# A nanobody interface with a flavobacterial DUF493 protein

The surface covered by the nanobody comprised a helical face, an adjoining set of strands and loops, and the hydrophobic C-terminal tail of its target, a DUF493 domain-containing protein from Flavobacteriia.

Target sequence: MSEENKNQEQKTEEFYIKLKEELNKVEEFPKDFTYKFILPTDNQKIAELKKVFDGARAQFQNRESKNGKYTSITAVIYALDADQVIHYYKKAGEIEGIIML

Starting nanobody: EVQLVESGGGLVQPGGSLTLSCAASGFTSDVDYMAWYRQAPGKKRELVAGINIYGFPSYADSVKGRFTISRDNAKNSVYLQMNSLRAEDTAVYYCAAFLVDDDDDDFEGYWGQGTLVTVSS

Folding the sequences together gives this model.
């Protein structure tokens, strides 16, 4: 692994440590944690998002926007800690066009 | 009255950097989601980057690794650090703020006036 890759990994870890601190300021775990996402209405992207949560036994609720161009997806998991919440945000954020509320 | 005010646009050479800023005012609570969109002449407006209240970002594939979004919840402000700029990044950049209605999950957007970014030699 190159020196540049090690430095980038360290900066990424520091970024998520700070996000963990921010999340812990507003949430107390364990709890039911609610994710809200907006995607263009696209069955493949919606399925990709739901697949992110396969390991979490998530409960999903979908709602299309008034004009049908976007779909709102609510995912509820029982989150044990901030690291679990961060894990799913990281994976969901890889989806092109995703809005993570 | 809700207002979003962008700043930081300008003329820059390819490979250069700019920082866009957006200050949101008139909201009675923290804004759930803040984002940057852009629109080049003759093209549709596209999402560039967004960031939620916790600070988790997402990016368009075309800007990943070059642009960084951040927010300051105390100031209701969002920023876009644009590095390694290319001619195709030339566009009017719009700040957007979105609220989610807890009772009905509506997605309401508020928009700024836009700030022009020109990447040219």
């Amino acid at each position: 692994m190159s020196e540049e890759n090690k430095n980038q990994e360290q900066k990424t870890e520091e970024f998520y440590i700070k996000l963990k601190e921010e999340l812990n300021k507003v949430e107390e775990f364990p709890k039911d944690f609610t994710y809200k996402f907006i995607l263009p209405t696209d069955n493949q992207k919606i399925a990709e998002l739901k697949k992110v949560f396969d390991g979490a036994r998530a409960q999903f609720q979908n709602r299309e926007s008034k004009n049908g161009k976007y779909t709102s997806i609510t995912a509820v998991i029982y989150a044990l800690d901030a690291d679990q919440v961060i894990h799913y945000y990281k994976k969901a954020g890889e989806i092109e066009g995703i809005i993570m509320l | 009255e809700v207002q979003l005010v962008e700043s930081g646009g300008g003329l820059v050479q390819p490979g250069g950097s700019l920082t866009l800023s957006c200050a949101a005012s008139g909201f009675t609570s923290d804004v759930d989601y803040m984002a940057w969109y852009r629109q080049a002449p003759g093209k549709k407006r596209e999402l560039v980057a967004g960031i939620n209240i916790y600070g988790f970002p997402s990016y368009a594939d075309s800007v990943k690794g070059r642009f960084t979004i951040s927010r300051d919840n105390a100031k209701n402000s969002v920023y876009l650090q644009m590095n390694s700029l290319r001619a195709e990044d030339t566009a009017v950049y719009y700040c957007a703020a979105f609220l989610v209605d807890d009772d009905d999950d509506d997605f309401e957007g508020y928009w700024g006036q836009g700030t022009l970014v020109t990447v040219s030699s």

All structures were computed, and the consequences of each substitution were judged from those predictions rather than measured. Each variant was built on, and compared with, the best design so far, termed the incumbent. Residues are numbered sequentially along each chain, not by an antibody convention.

## Contacts around the C-terminal tail

The first variant carried Val100Trp in CDR3, where the valine rested against the target's terminal Leu101. The modelled interface deteriorated. Tryptophan kept that contact and also reached target Ile38 and Ser72, so lost packing did not explain the result; the large ring may have fitted awkwardly.

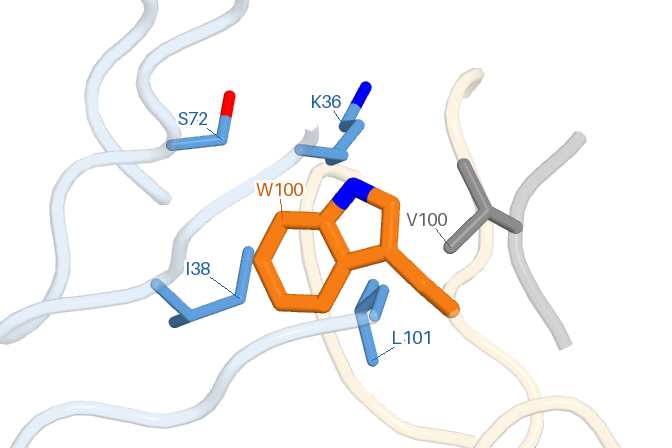
Val100Trp, with the old side chain in gray, the new one in orange, and target Lys36, Ile38, Ser72 and Leu101 in blue. Here and below, any dashes link polar atoms that lie close in one sampled model; the discussion ignores those that don't recur across predictions.

Asn52Leu and Tyr59Phe were introduced together in CDR2. The asparagine lay against target Leu101 and hydrogen-bonded to its backbone, whereas the tyrosine only grazed target Glu96. Predicted affinity was far lower, and the nanobody could not be placed reliably. Removing a polar partner for the tail was a plausible cause, although this variant did not separate the substitutions.

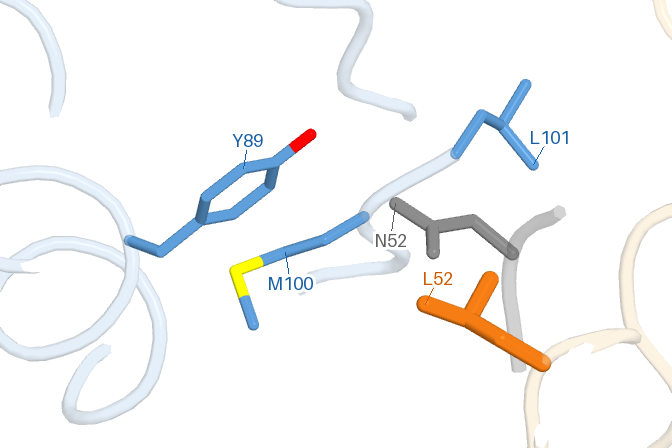
Asn52Leu beside target Tyr89, Met100 and Leu101.

In CDR1, Tyr33Arg replaced a ring that lay across target Ile99, Met100 and Leu101. The variant scored far below the incumbent. In a shifted pose, arginine hydrogen-bonded to the Leu101 backbone but left the other two residues and approached target Lys36. Poorer tail packing and charge repulsion probably outweighed a new salt bridge between binder Asp106 and target Lys66.

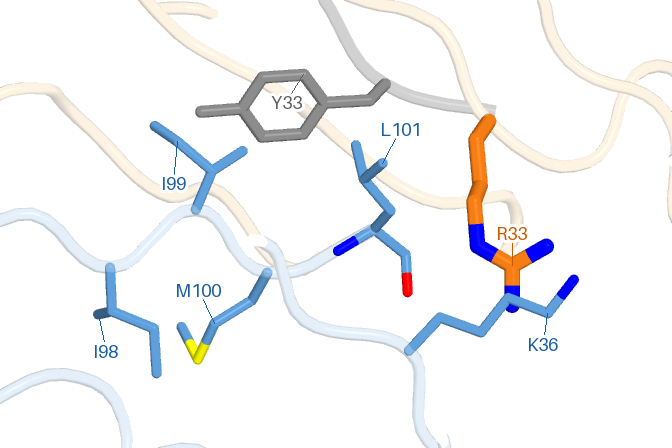
Tyr33Arg with target Lys36 and the tail from Ile98 to Leu101.

Asn52Trp was next combined with Tyr54His in CDR2. The asparagine had engaged the tail, while the tyrosine contacted target Leu23, Val26 and Phe33 and hydrogen-bonded to Glu27. The pair was predicted to be severely damaging, and no dependable pose emerged. Crowding at position 52, a smaller and more polar ring at 54, or both could have been responsible.

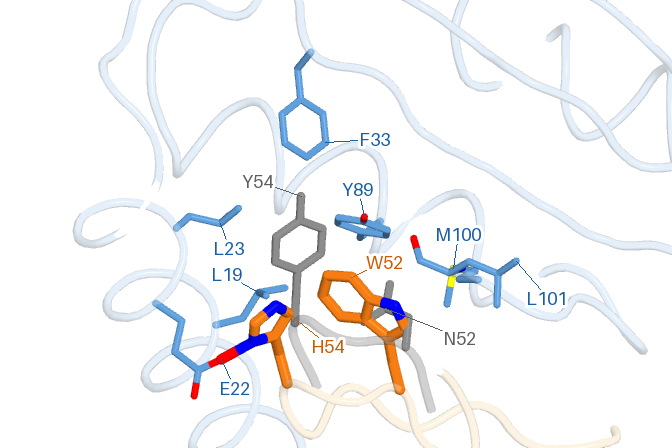
Asn52Trp and Tyr54His among target Leu19, Leu23, Phe33, Tyr89, Met100 and Leu101.

## The CDR2 flank and the target strands

Tyr59Lys altered the CDR2 residue that brushed target Glu96, and the accompanying Asp105Asn neutralized a CDR3 residue with no consistent target partner. Predicted affinity was lower. Lysine remained marginal to Glu96, while asparagine met target Arg63 and hydrogen-bonded to its backbone. These contacts offered no clear explanation for the decline.

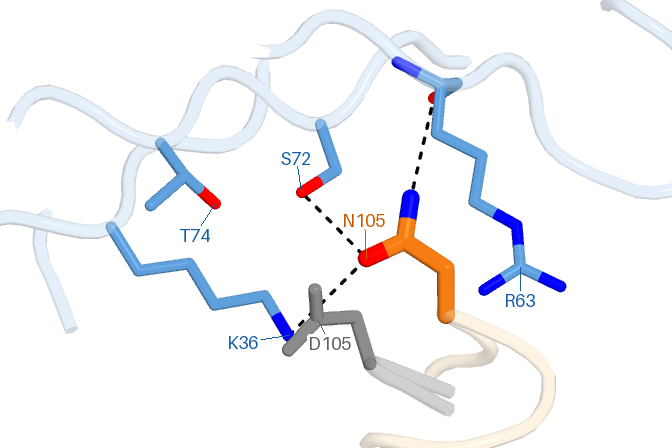
Asp105Asn near target Lys36, Arg63, Ser72 and Thr74.

Ser58Leu exchanged a CDR2 serine that hydrogen-bonded to the backbone of target Ile98. This variant scored below the incumbent. Leucine contacted target Gly93 and Met100, but the hydrogen bond disappeared and the pose moved. Hydrophobic contact apparently did not compensate for the polar link to the tail.

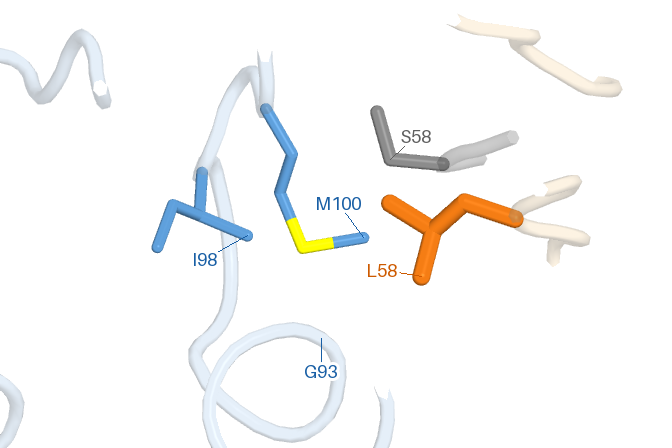
Ser58Leu beside target Gly93, Ile98 and Met100.

Phe107Arg placed a charge in CDR3 where phenylalanine had touched target Ile38, Ile99 and Leu101. The modelled interface improved, and this variant replaced the starting design as incumbent. Arginine instead lay against Tyr70 on a target strand, suggesting that a longer side chain with a polar end could make better use of that surface.

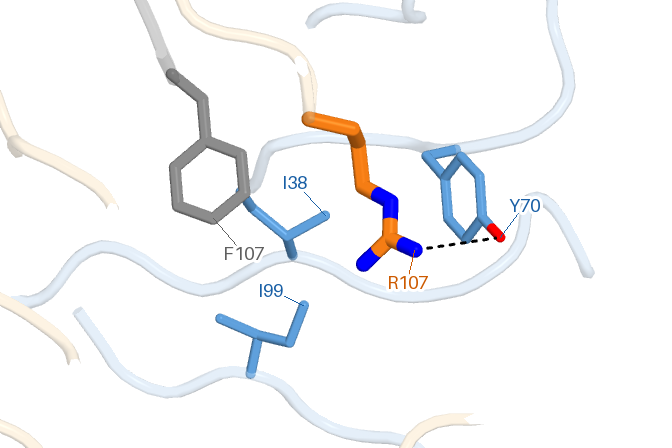
Phe107Arg, with the old binder superimposed on the new pose, near target Ile38, Tyr70 and Ile99.

## The helical face and its neighbours

The next variant combined Phe56Ala in CDR2 with Arg107Tyr. The phenylalanine contacted target Tyr16, Leu19, Leu23, Ile86 and Tyr89, and the arginine contacted Tyr70. The modelled interface deteriorated sharply. Alanine retained only Tyr89, while the new tyrosine touched target Ile38. Uncovering the hydrophobic helical face seemed the likelier cause, though neither substitution was tested alone.

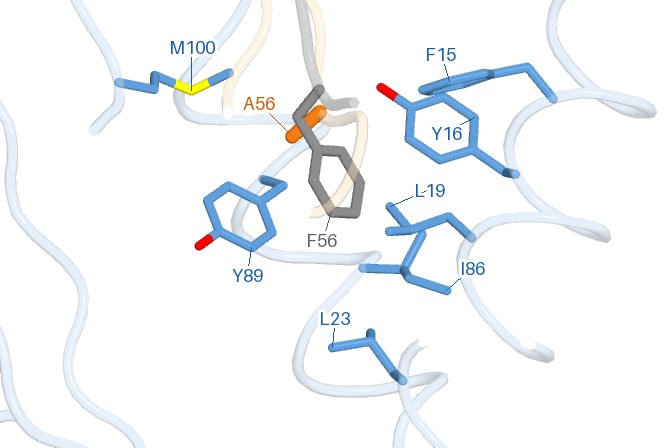
Phe56Ala facing target Tyr16, Leu19, Leu23, Ile86 and Tyr89.

Tyr54Asp replaced the CDR2 ring that sat against target Leu23 and Phe33 and hydrogen-bonded to Glu27. Predicted affinity fell steeply, leaving no trustworthy pose. A short carboxylate would be expected to cover this hydrophobic patch poorly and might also repel Glu27.

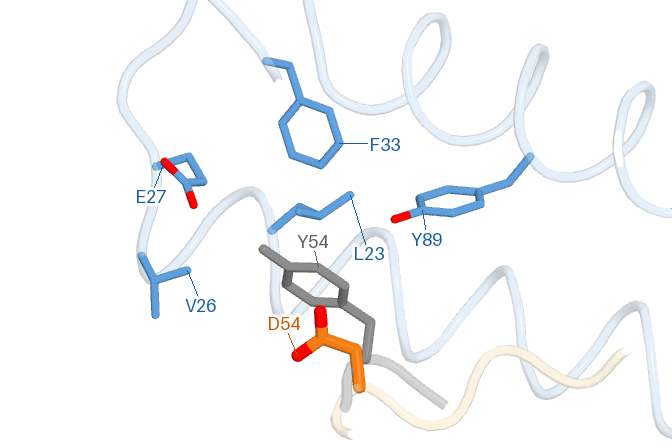
Tyr54Asp with target Leu23, Val26, Glu27, Phe33 and Tyr89.

Ser58Asn was then paired with Arg107Tyr, changing the residues that engaged the target's Ile98 backbone and Tyr70, respectively. The combination was predicted to be advantageous, and both substitutions were carried forward. Asparagine preserved the backbone hydrogen bond while adding contact with target Gly93 and Met100. Tyrosine settled among target Ile38, Ser65, Tyr70 and Ser72, hydrogen-bonding to Ser72. Elsewhere, binder Tyr33 gained a hydrogen bond to the target Ile98 backbone, and binder Leu47 and Phe98 reached target Gly97 and Ile99, respectively. Both new side chains combined packing with hydrogen bonding, so either or both may have contributed.

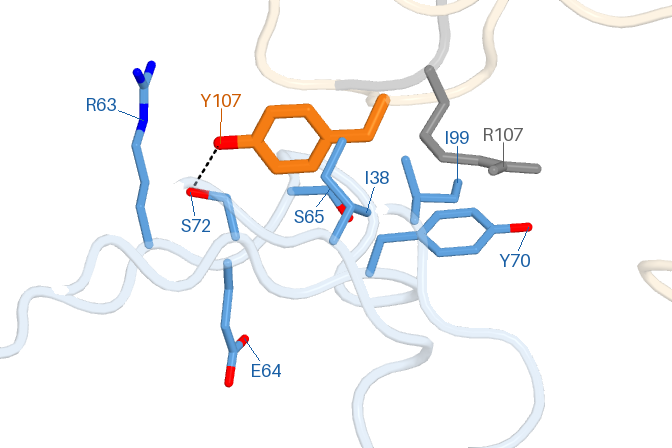
Arg107Tyr among target Ile38, Arg63, Ser65, Tyr70 and Ser72.

Asn58Ser reverted the residue contacting target Gly93, Ile98 and Met100, while Phe98Tyr added a hydroxyl to the CDR3 ring beside target Ile99. Together they scored far below the incumbent. Serine kept the backbone bond and Gly93 but lost Met100, and the tyrosine found no stable partner. Binder Tyr33 also lost its hydrogen bond to the tail, and binder Asp105 its hold on target Lys66. This suggested a broad loosening that could not be assigned to either substitution.

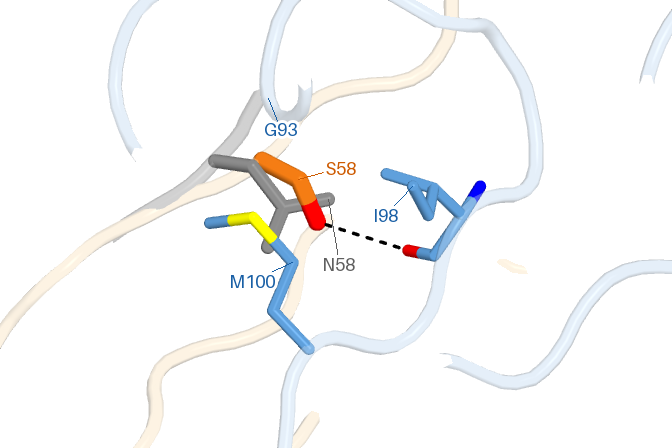
Asn58Ser beside target Gly93, Ile98 and Met100.

Tyr54Phe removed the hydroxyl from the residue that touched target Leu23, Val26 and Phe33 and hydrogen-bonded to Glu27. The substitution was predicted to be damaging. Phenylalanine made only glancing contact with target Leu19, Val26 and Tyr89, which suggested that the hydroxyl helped to seat the ring.

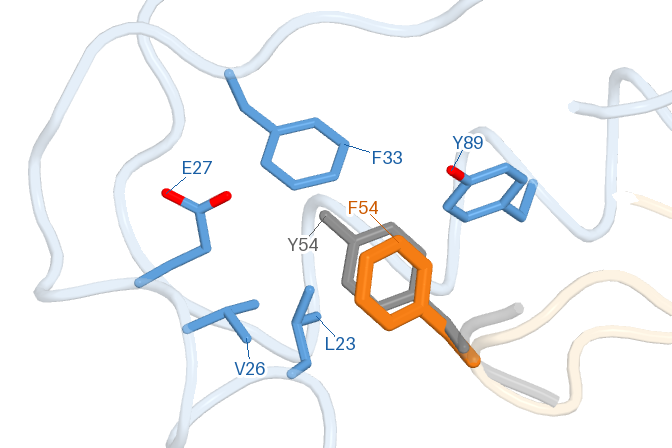
Tyr54Phe near target Leu23, Val26, Glu27, Phe33 and Tyr89.

Phe56Ile introduced a branched aliphatic side chain where the ring contacted target Leu19, Ile86 and Tyr89. Predicted affinity was higher, and the variant became the incumbent. Isoleucine retained Leu19 and Tyr89. Neighbouring binder Tyr54 gained contact with Tyr89 but lost target Val26 and its hydrogen bond to Glu27, so that particular bond appeared dispensable. The contacts did not fully explain the gain; isoleucine may have left room for Tyr54 while supplying hydrophobic bulk that alanine lacked.

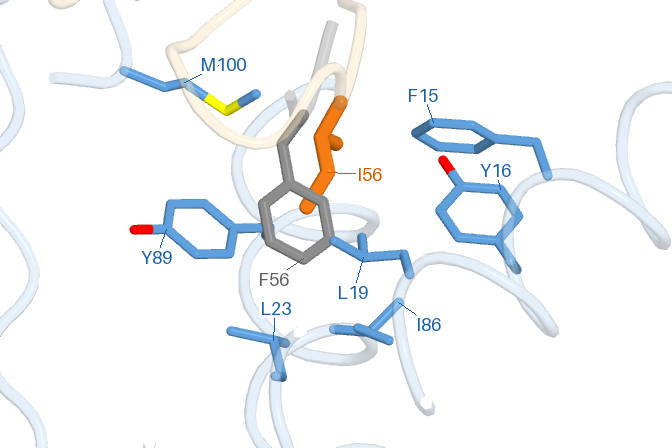
Phe56Ile facing target Phe15, Leu19, Leu23, Ile86 and Tyr89.

## CDR1 and CDR2 along the tail

Asn52Leu was examined alone in this incumbent, where the asparagine only skimmed target Tyr89 and Met100. The modelled interface deteriorated greatly, and no reliable placement was obtained. Such light contacts did not account for the sensitivity. Together with the earlier leucine and tryptophan variants, the result suggested that a small polar residue was needed here, perhaps to shape CDR2.

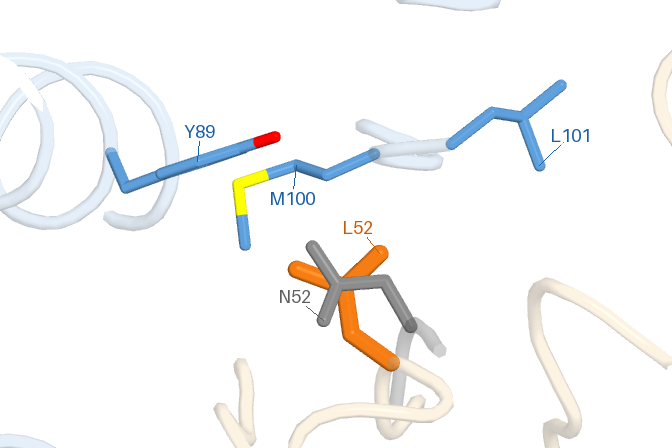
Asn52Leu with target Tyr89, Met100 and Leu101.

Tyr33Phe modified the CDR1 residue that covered target Ile99 and Met100 and hydrogen-bonded to the Ile98 backbone. It was predicted to be tolerated, scoring about level with the incumbent, which was retained. Phenylalanine preserved both packing contacts without the hydrogen bond, implying that the ring mattered more than its hydroxyl.

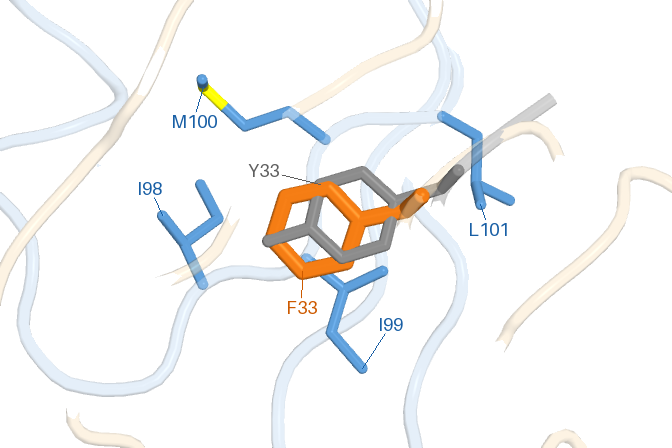
Tyr33Phe along target Ile98, Ile99, Met100 and Leu101.

Tyr33Arg was also revisited, replacing the same tyrosine with its contacts from target Ile98 to Met100. Predicted affinity was much lower. Arginine touched target Ile99 and Leu101 but lost Met100 and the backbone bond. As before, a flexible, charged side chain seemed a poor substitute for a flat ring on this hydrophobic segment.

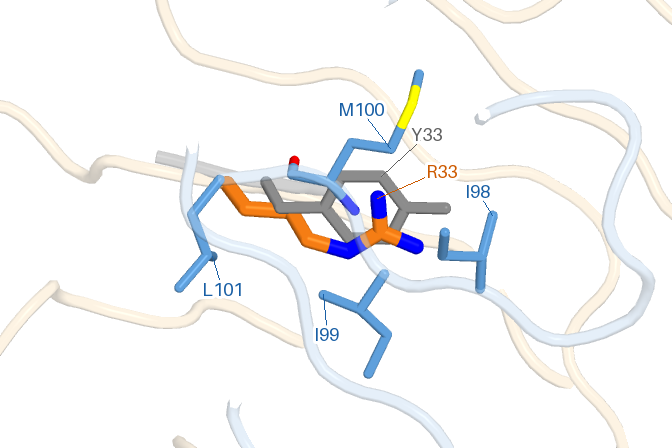
Tyr33Arg along the target tail from Ile98 to Leu101.

## The interface as a whole

The best design carried Phe56Ile, Ser58Asn and Phe107Tyr, the last reached by way of arginine. It scored far above the starting nanobody, and its interface was predicted with confidence.

Final nanobody: EVQLVESGGGLVQPGGSLTLSCAASGFTSDVDYMAWYRQAPGKKRELVAGINIYGIPNYADSVKGRFTISRDNAKNSVYLQMNSLRAEDTAVYYCAAFLVDDDDDDYEGYWGQGTLVTVSS

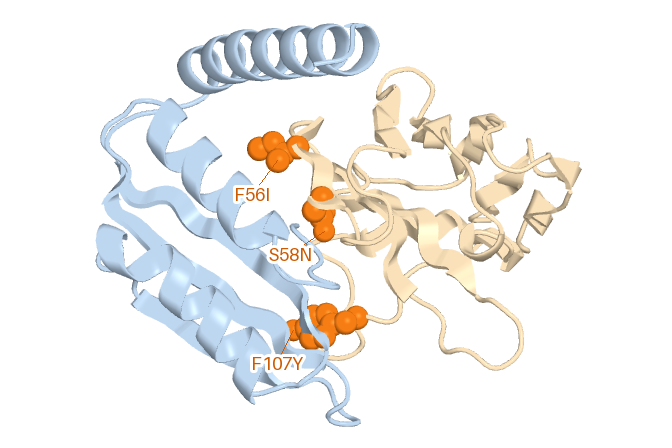
The final complex, with the target in pale blue, the binder in pale orange and side chains that differ from the start as orange spheres.

The predictions favored a binder that engaged the tail, helices and strands together. Along the tail, they favored an aromatic ring at binder position 33, either tyrosine or phenylalanine, and a polar residue at 58 able to bond to the target backbone, with Asn58 and Phe98 present in the best combination. On the helical face, they favored tyrosine at 54 and a substantial hydrophobic residue at 56, preferably isoleucine, with asparagine retained at 52. Toward the strands, the preferred designs had a long, polar-tipped residue at 107, ultimately tyrosine, and in the final model binder Asp105 formed a salt bridge with target Arg63.

The predictions disfavored arginine at binder position 33, leucine at 52 or 58, aspartate or phenylalanine at 54, and tryptophan at 100. Tryptophan at 52, histidine at 54, alanine at 56, lysine at 59, tyrosine at 98 and asparagine at 105 also warranted caution, although each appeared only alongside another substitution. Additional contact alone was a poor guide: the models favored side chains that covered the hydrophobic patches while preserving a polar link to the backbone of the tail.